Changing a nanobody against a bacterial inner membrane protein

The target, a bacterial inner membrane protein or one domain of it: MSETQNTSPYKGSGQLTREQFLFYEMRTTAKLMVEGLDDGEVTKRIVEDNLFQYPTEKSLASISKACIARLYALGDRDLMTAITTQPMDTAKQICLYAMMKRYRLVWDFMLTVIGEKYRLQEFSFGKKDINIFFMQIQEQDDFVSAWSDSTIKKIRQVLIKILVENGYLDHIKSEHLNPVLLSSVLENGIRNNNDERVLPAFNCFM

The starting nanobody, numbered sequentially rather than by an antibody scheme: QVQLQESGGGLVQAGGSLRLSCAASGSDLRLSDMGWYRQAPGKQREFVAISLLWFKAYAGSVKGRFTISRDNAKNTVYLQMNSLEPEDTAVYYCNVGDHTKQYWGQGTQVTVSA

Folding the sequences together gives this model.
Amino acid sequence: MSETQNTSPYKGSGQLTREQFLFYEMRTTAKLMVEGLDDGEVTKRIVEDNLFQYPTEKSLASISKACIARLYALGDRDLMTAITTQPMDTAKQICLYAMMKRYRLVWDFMLTVIGEKYRLQEFSFGKKDINIFFMQIQEQDDFVSAWSDSTIKKIRQVLIKILVENGYLDHIKSEHLNPVLLSSVLENGIRNNNDERVLPAFNCFM
Amino acid sequence: QVQLQESGGGLVQAGGSLRLSCAASGSDLRLSDMGWYRQAPGKQREFVAISLLWFKAYAGSVKGRFTISRDNAKNTVYLQMNSLEPEDTAVYYCNVGDHTKQYWGQGTQVTVSA
């Protein structure tokens, strides 16, 4: 294994096969963190009370840790609080932003595919766009190039489901990209954190 | 860990051009996001441009006049600024990073006289 694979920005993105959008889990975890529980206490509460309603303690602990990692990657207490207090559509947008901050592959996909389509006002979308995205990443990164076909296929499905969950697509087979509207709550958080580079992923070009 | 060296600022008349450079050093930066922000006196720092893989984006106020480019072999990002206006007067900051963090240069002054 080359040193380039060990330093790949995509090293953590393989977890997307098991760590999908997780909206309910994110909102539940955020509520506990807002209450002031530390990581261990959050995981303990989720497992002991089965707050995700999963069949095993192992999956409860695993997904709890994934949600905590996303909330740390979000790195904004006001946005984390907004996940717990805002309407579903706004809370989902913040969770998508947290995913982009957690997984480099999601960051790249939402900008270089989705953001680019909005920039060009091109609203057709399909499997070819995702296939081209993976081809381009695999040409530039040995770590992703080494992923199995089944891993790539599963992550493709996860990316499509994220788009459906967030209203970018009406359905998993849809070939039309909806022009989403960025919530002012998330826009303000992005600008306050000097992260305006992300705005094209949310159809915002100011 | 990442060290940024900016150059190319200066004084120019309106309508003129400048080319800013920012050399980045540190670990492997080939997949880094590279970009430019600017800050005029008394104003908040504002986004100017980003280069990420094949993706480039610009603030509306500079679209069509400014061009970002990069030379990955030299770990260097450039900002070509054409048709400069007095409103472009600011300290320009190089920005290098990834989805989680950003590193900033010390800034280079660009002054556009009427």

Every structure and every verdict on binding here is a computed prediction, not a measurement.

What does D33E do to the binder's CDR1, where Asp33 forms salt bridges with the target's Arg104 and Arg197 and hydrogen-bonds to Trp107? The change is predicted to be tolerated, and the start remains the working design. Glu33 keeps the Arg197 bridge and the Trp107 bond, and its added packing on that ring may offset the lost Arg104 bridge.

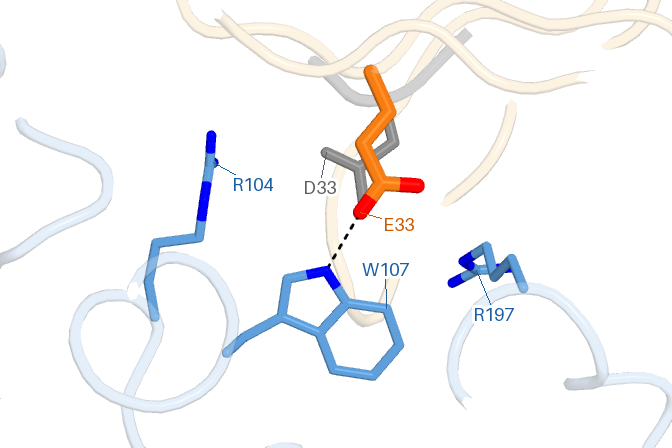
D33E beside the target's Arg104, Trp107 and Arg197, with the old side chain gray, the new one orange and target residues blue. Throughout, dashed lines are the polar contacts of just the one model drawn; the discussion ignores those that don't recur across predictions.

How does D98S fare in CDR3, where Asp98 hydrogen-bonds through its backbone to the target's Arg197? It ranks lower. Ser98 keeps that bond, so the cost may lie in removing a negative charge near the target's arginines.

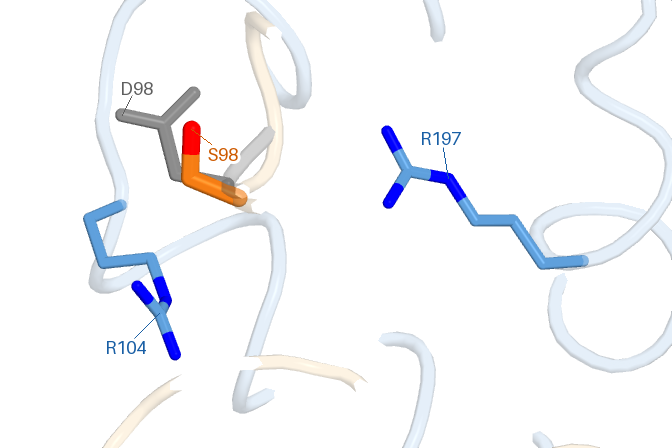
D98S with the target's Arg104 and Arg197.

What about L31M, at a CDR1 leucine that rests on the target's Pro9 and bonds through its backbone to Arg104? The ranking holds steady. Met31 keeps both contacts and reaches the target's Tyr10, while the binder's Leu52 leaves Leu111, apparently an even trade.

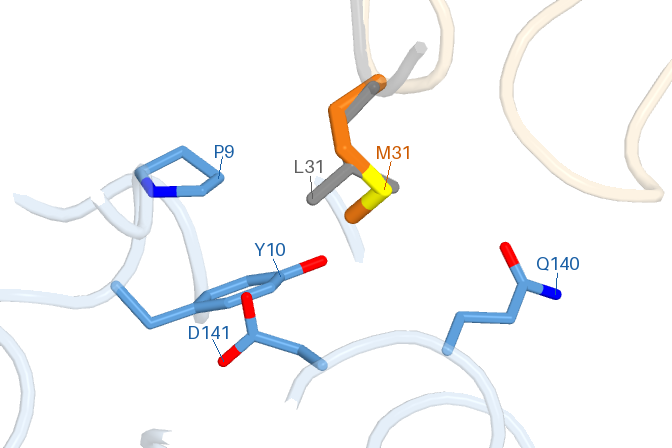
L31M with the target's Pro9, Tyr10, Gln140 and Asp141.

What follows from D33E+W54L, which alters the arginine-bridging aspartate and a CDR2 tryptophan lying against the target's Thr112, Phe133, Gln136 and Ile137? The pair underperforms badly in silico. Leu54 only grazes Gln136. Since D33E alone is tolerated, the likely cause is that leucine cannot cover this partly hydrophobic patch as a broad ring does.

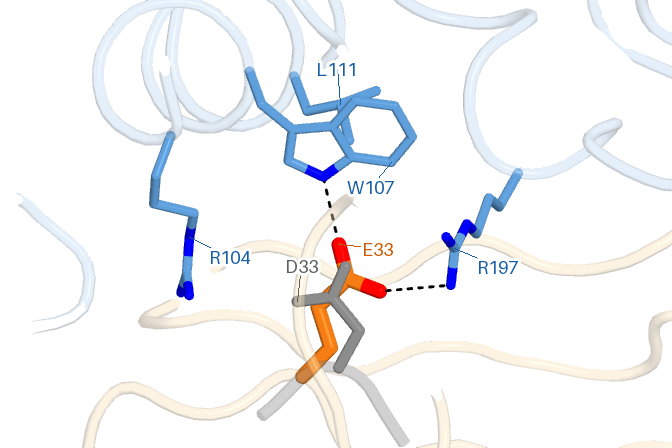
D33E with the target's Arg104, Trp107, Leu111 and Arg197.

And L53F+Q102K, where CDR2's Leu53 touches the target's Asp108, and CDR3's Gln102 lies on Arg197 and bonds to the Asn194 backbone? This ranks far lower. Phe53 moves to the target's Ile137 and Gln140, and Lys102 adds a bond to the Asn193 backbone. The binder's Trp54 loses Phe133 and its Asp33 loses Arg104, suggesting that the new contacts disturb existing ones.

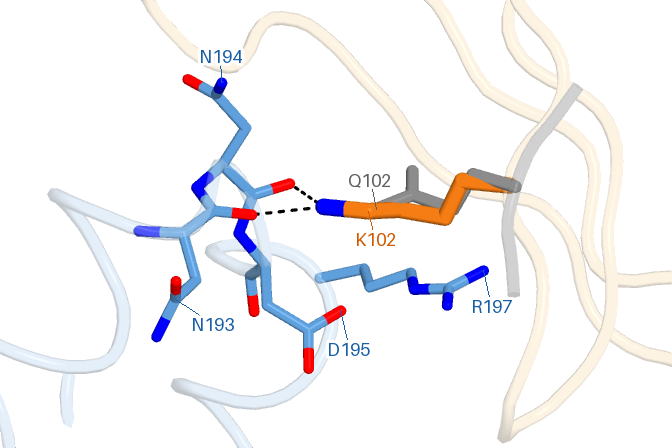
Q102K with the target's Asn193, Asn194, Asp195 and Arg197.

What happens with D98Y, a ring in place of the aspartate whose backbone bonds to the target's Arg197? It is predicted to be severely damaging. No reliable binding arrangement emerges, so lost charge and added bulk are only plausible explanations.

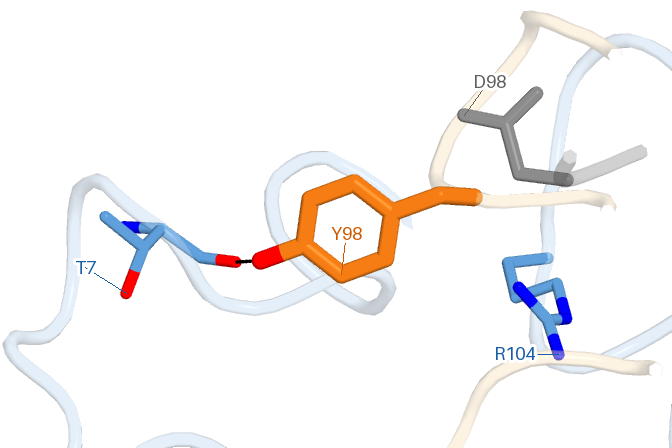
D98Y with the target's Thr7 and Arg104.

How does the binder respond to L31W+Q102D, replacing the leucine on the target's Pro9 and the glutamine by its Asn194 and Arg197? It falls far down the ranking. The binder cannot be placed with confidence, leaving no contacts to show which change is responsible.

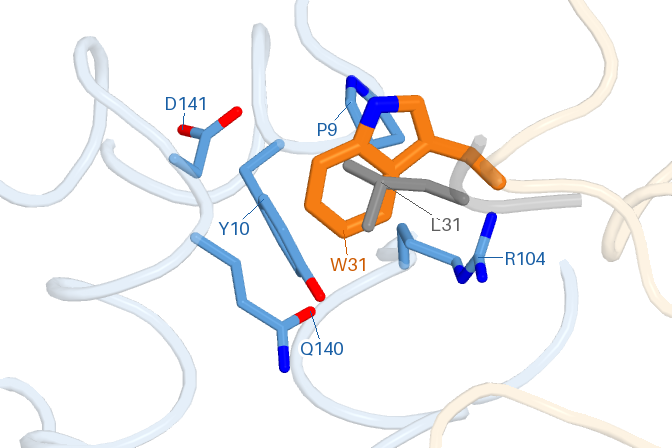
L31W with the target's Pro9, Tyr10, Arg104, Gln140 and Asp141.

What does Q102K do alone, replacing the glutamine that bonds to the target's Asn194 backbone and lies on Arg197? It underperforms in silico. Lys102 loses the bond and puts a positive charge beside Arg197, probably a repulsive pairing. The steeper drop with L53F included suggests that phenylalanine adds a cost of its own.

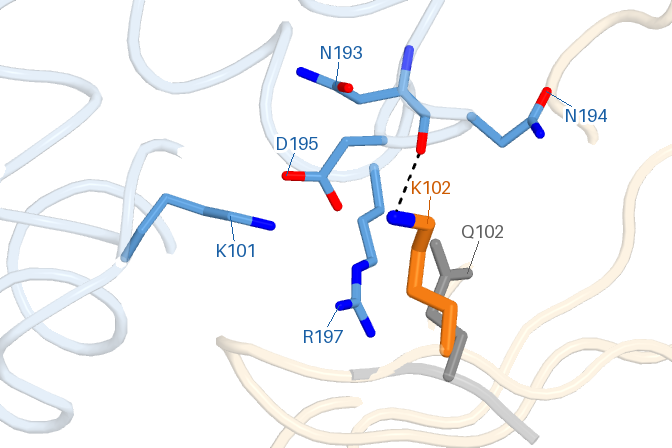
Q102K with the target's Lys101, Asn193, Asn194, Asp195 and Arg197.

Where does W54H+T100Q lead, given that the binder's Trp54 covers the target's Phe133 patch and its Thr100 only brushes the target's Lys101? The round ends about level. His54 retains just Gln136, while Gln100 bonds to the backbone of that lysine. The new bond may compensate for the smaller ring, though neither change is tested alone.

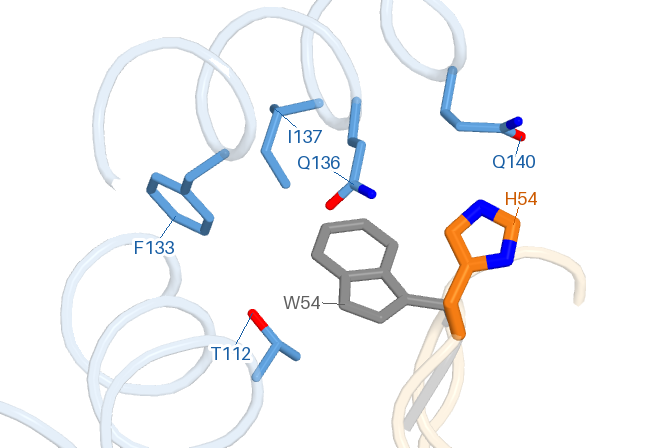
W54H with the target's Thr112, Phe133, Gln136, Ile137 and Gln140.

What comes of L52H+W54L in CDR2, where Leu52 sits on the target's Leu111 and Thr112 and Trp54 covers the neighboring patch? The combination ranks lower. The binder shifts, His52 hardly meets its partners, and Leu54 holds only Phe133 and Gln136. Both designs with Leu54 lose ground, which points tentatively to the missing ring.

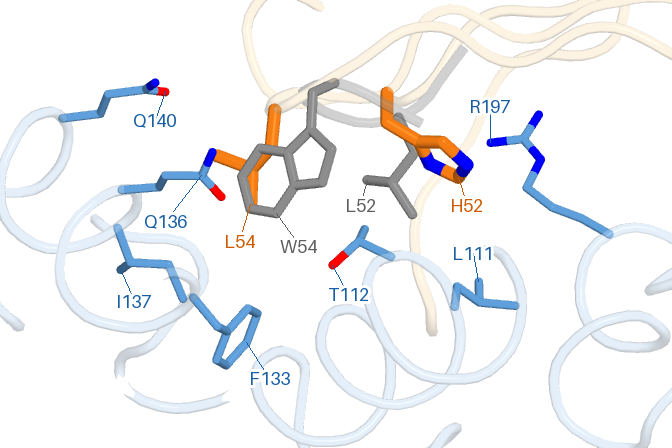
L52H+W54L with the target's Leu111, Thr112, Phe133, Gln136, Ile137, Gln140 and Arg197.

What is the effect of D33L+L52F, exchanging the aspartate that bridges two target arginines and the leucine on Leu111 and Thr112? It is predicted to be tolerated. Leu33 gives up both salt bridges and simply lies on the target's Trp107, while Phe52 extends its reach to Trp107 and Asp108. Wider packing may be standing in for the charge pairs.

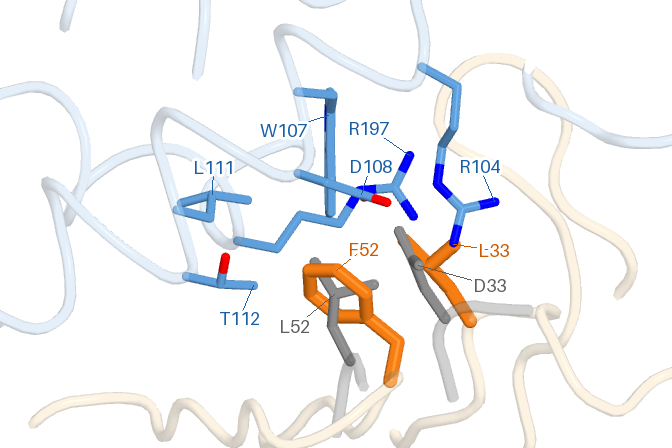
D33L+L52F with the target's Arg104, Trp107, Asp108, Leu111, Thr112 and Arg197.

How about K101R, at a binder lysine in CDR3 that scarcely reaches the target's Arg197? The ranking hardly moves. The arginine is just as peripheral and carries the same charge, which probably explains the indifference.

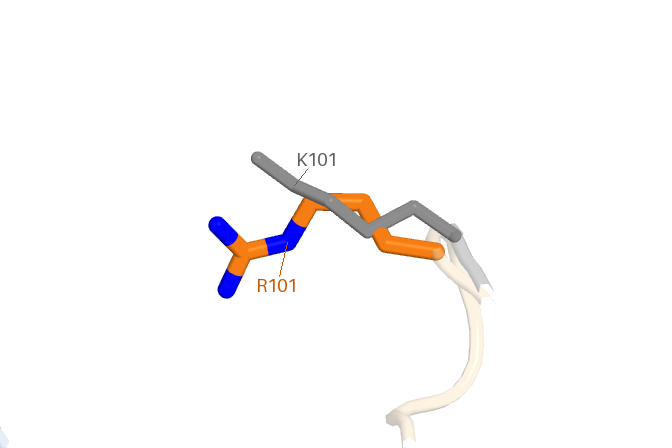
K101R, with no target residue near enough to draw.

What does K56Q+A59G bring to CDR2, where Lys56 skims the target's Arg119 and Ala59 skims Met206? The pair outperforms in silico and becomes the working design. Neither new residue holds a steady contact, but the binder's framework resettles: Arg45 forms a salt bridge with Glu196, Phe47 moves onto Arg119, and Tyr37 onto Arg197. Removing a positive charge near Arg119 may permit this, as may glycine's flexibility.

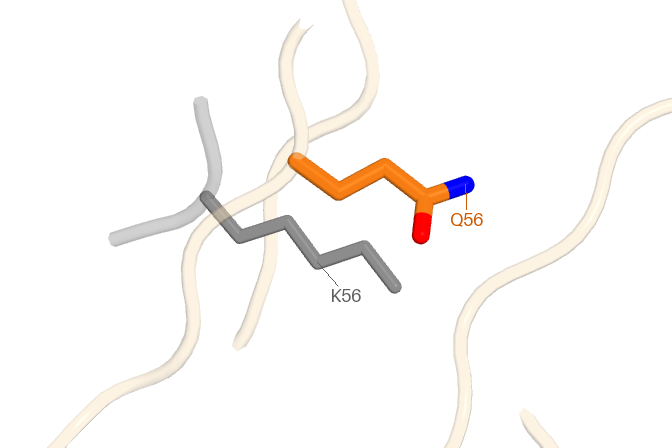
K56Q, with no target residue within drawing range.

What if D98E lengthens the aspartate whose backbone bonds to the target's Arg197? The predicted damage is large. Glu98 has no lasting contact, and the binder's Asp33–Arg104 and Arg45–Glu196 bridges to the target disappear. The charge is unchanged, so length seems to matter too.

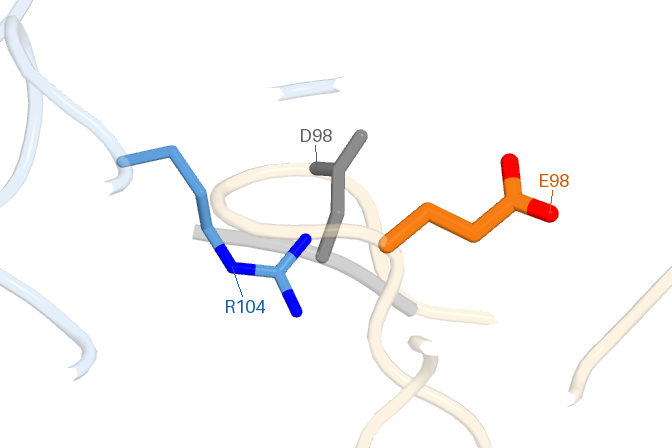
D98E with the target's Arg104.

How does L31F+W54F turn out, now that the binder's Leu31 lacks a steady contact and its Trp54 touches the target's Asp108 as well as the Phe133 patch, bonding to Gln136? It is predicted to be advantageous, and both changes are carried forward. Phe31 settles on the target's Thr7 and Pro9, and the binder's Leu53 also meets Pro9. Phe54 loses the hydrogen bond but keeps all the packing. The new grip on the target's N-terminal loop may explain the gain, although the two changes are not separated.

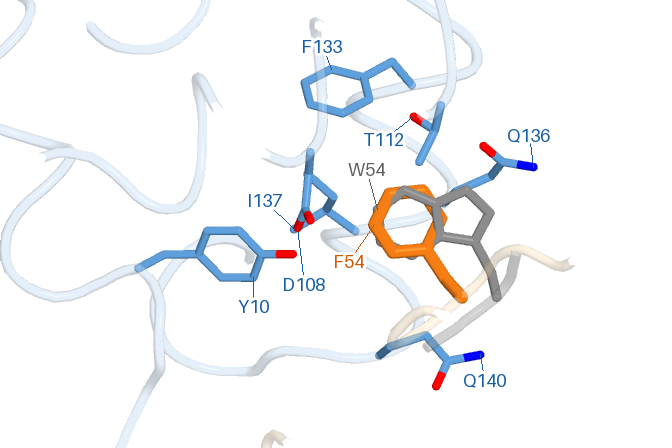
W54F with the target's Tyr10, Asp108, Thr112, Phe133, Gln136, Ile137 and Gln140.

What does F55Y do at the CDR2 ring lying on the target's Thr112 and Glu116? It ranks about the same, and Phe55 stays. Tyr55 adds a hydrogen bond to Glu116, which may merely replace bonds that both groups would make with water.

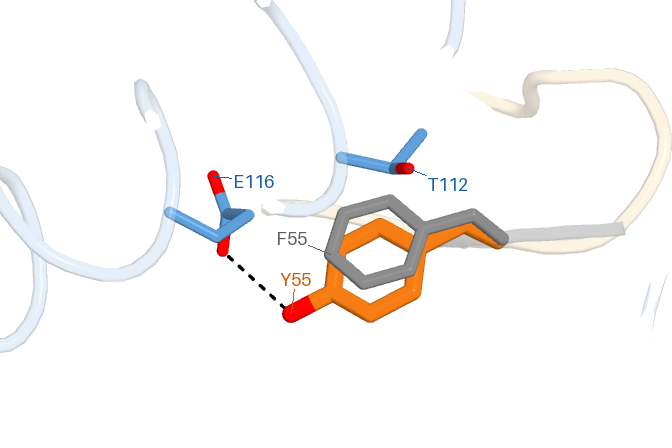
F55Y with the target's Thr112 and Glu116.

And L52H by itself, at a leucine now only loosely touching the target's Asp108, Leu111 and Thr112? It ranks higher and joins the working design. His52 lies against Leu111 and Thr112, while in CDR1 Arg30 bonds to the target's Asn6 backbone and the Phe31 backbone bonds to Arg104. The flat ring probably seats the loops better, despite the binder's Asp33 nearing the like-charged Asp108. Its earlier poor showing came alongside Leu54 and before the other kept changes, so context seems important.

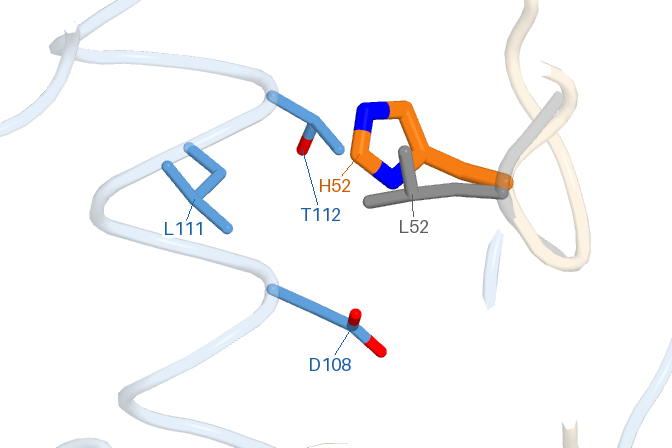
L52H with the target's Asp108, Leu111 and Thr112.

What results from D98A, trimming the aspartate whose backbone bonds to the target's Arg197? It underperforms by a wide margin in silico. Ala98 keeps the bond, but the binder's Arg30 loses Asn6 and its Phe54 slips off Asp108 and Thr112. Taken with serine, tyrosine and glutamate, this suggests that a short acidic side chain here helps position the whole binder.

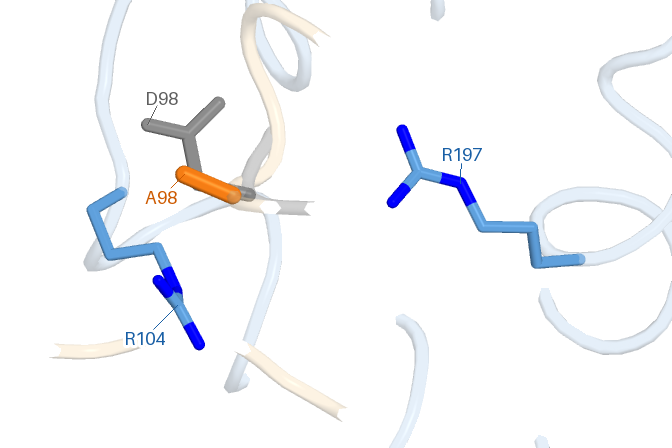
D98A with the target's Arg104 and Arg197.

The best design carries L31F+L52H+W54F+K56Q+A59G, ranks far above the start and has a confidently predicted interface: QVQLQESGGGLVQAGGSLRLSCAASGSDLRFSDMGWYRQAPGKQREFVAISHLFFQAYGGSVKGRFTISRDNAKNTVYLQMNSLEPEDTAVYYCNVGDHTKQYWGQGTQVTVSA

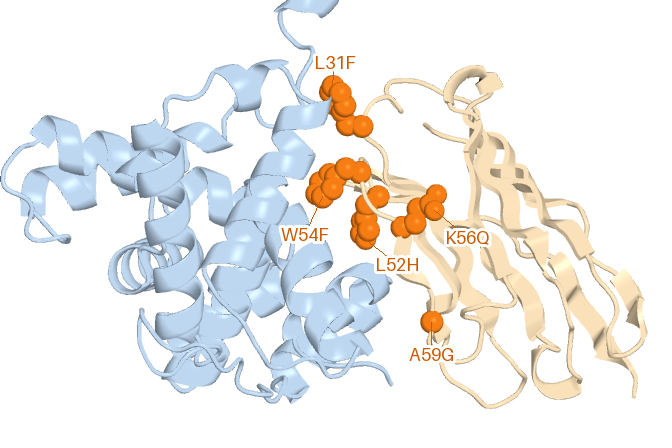
The whole final complex, with the target pale blue, the binder pale orange and side chains that differ from the start as orange spheres.

What, then, does this target want from a binder? The predictions favor rings in CDR1 and CDR2: histidine at 52 against the target's Leu111 and Thr112, phenylalanine at 54 on the Phe133 and Ile137 patch, and phenylalanine or tyrosine at 55 by Glu116. Phenylalanine at 31 covers the loop around Pro9, though its predicted benefit is shared with the change at 54.

Near the target's Arg104 and Arg197, they favor aspartate at 98 above every alternative tried, and neutral glutamine at 102, bonding to the target's Asn193, Asn194 and Asp195. The binder's His99 stays against Arg104 and Trp107 but is never varied, while position 33 is forgiving and keeps contact with Trp107 in each form tried. Gln56 with Gly59 is favored as a pair, apparently letting the framework engage Glu196 and Arg119.

The predictions argue against replacing Asp98, placing lysine at 102 or putting leucine at 54. Phe53, Trp31 and Asp102 also merit caution, although each is seen only in combination.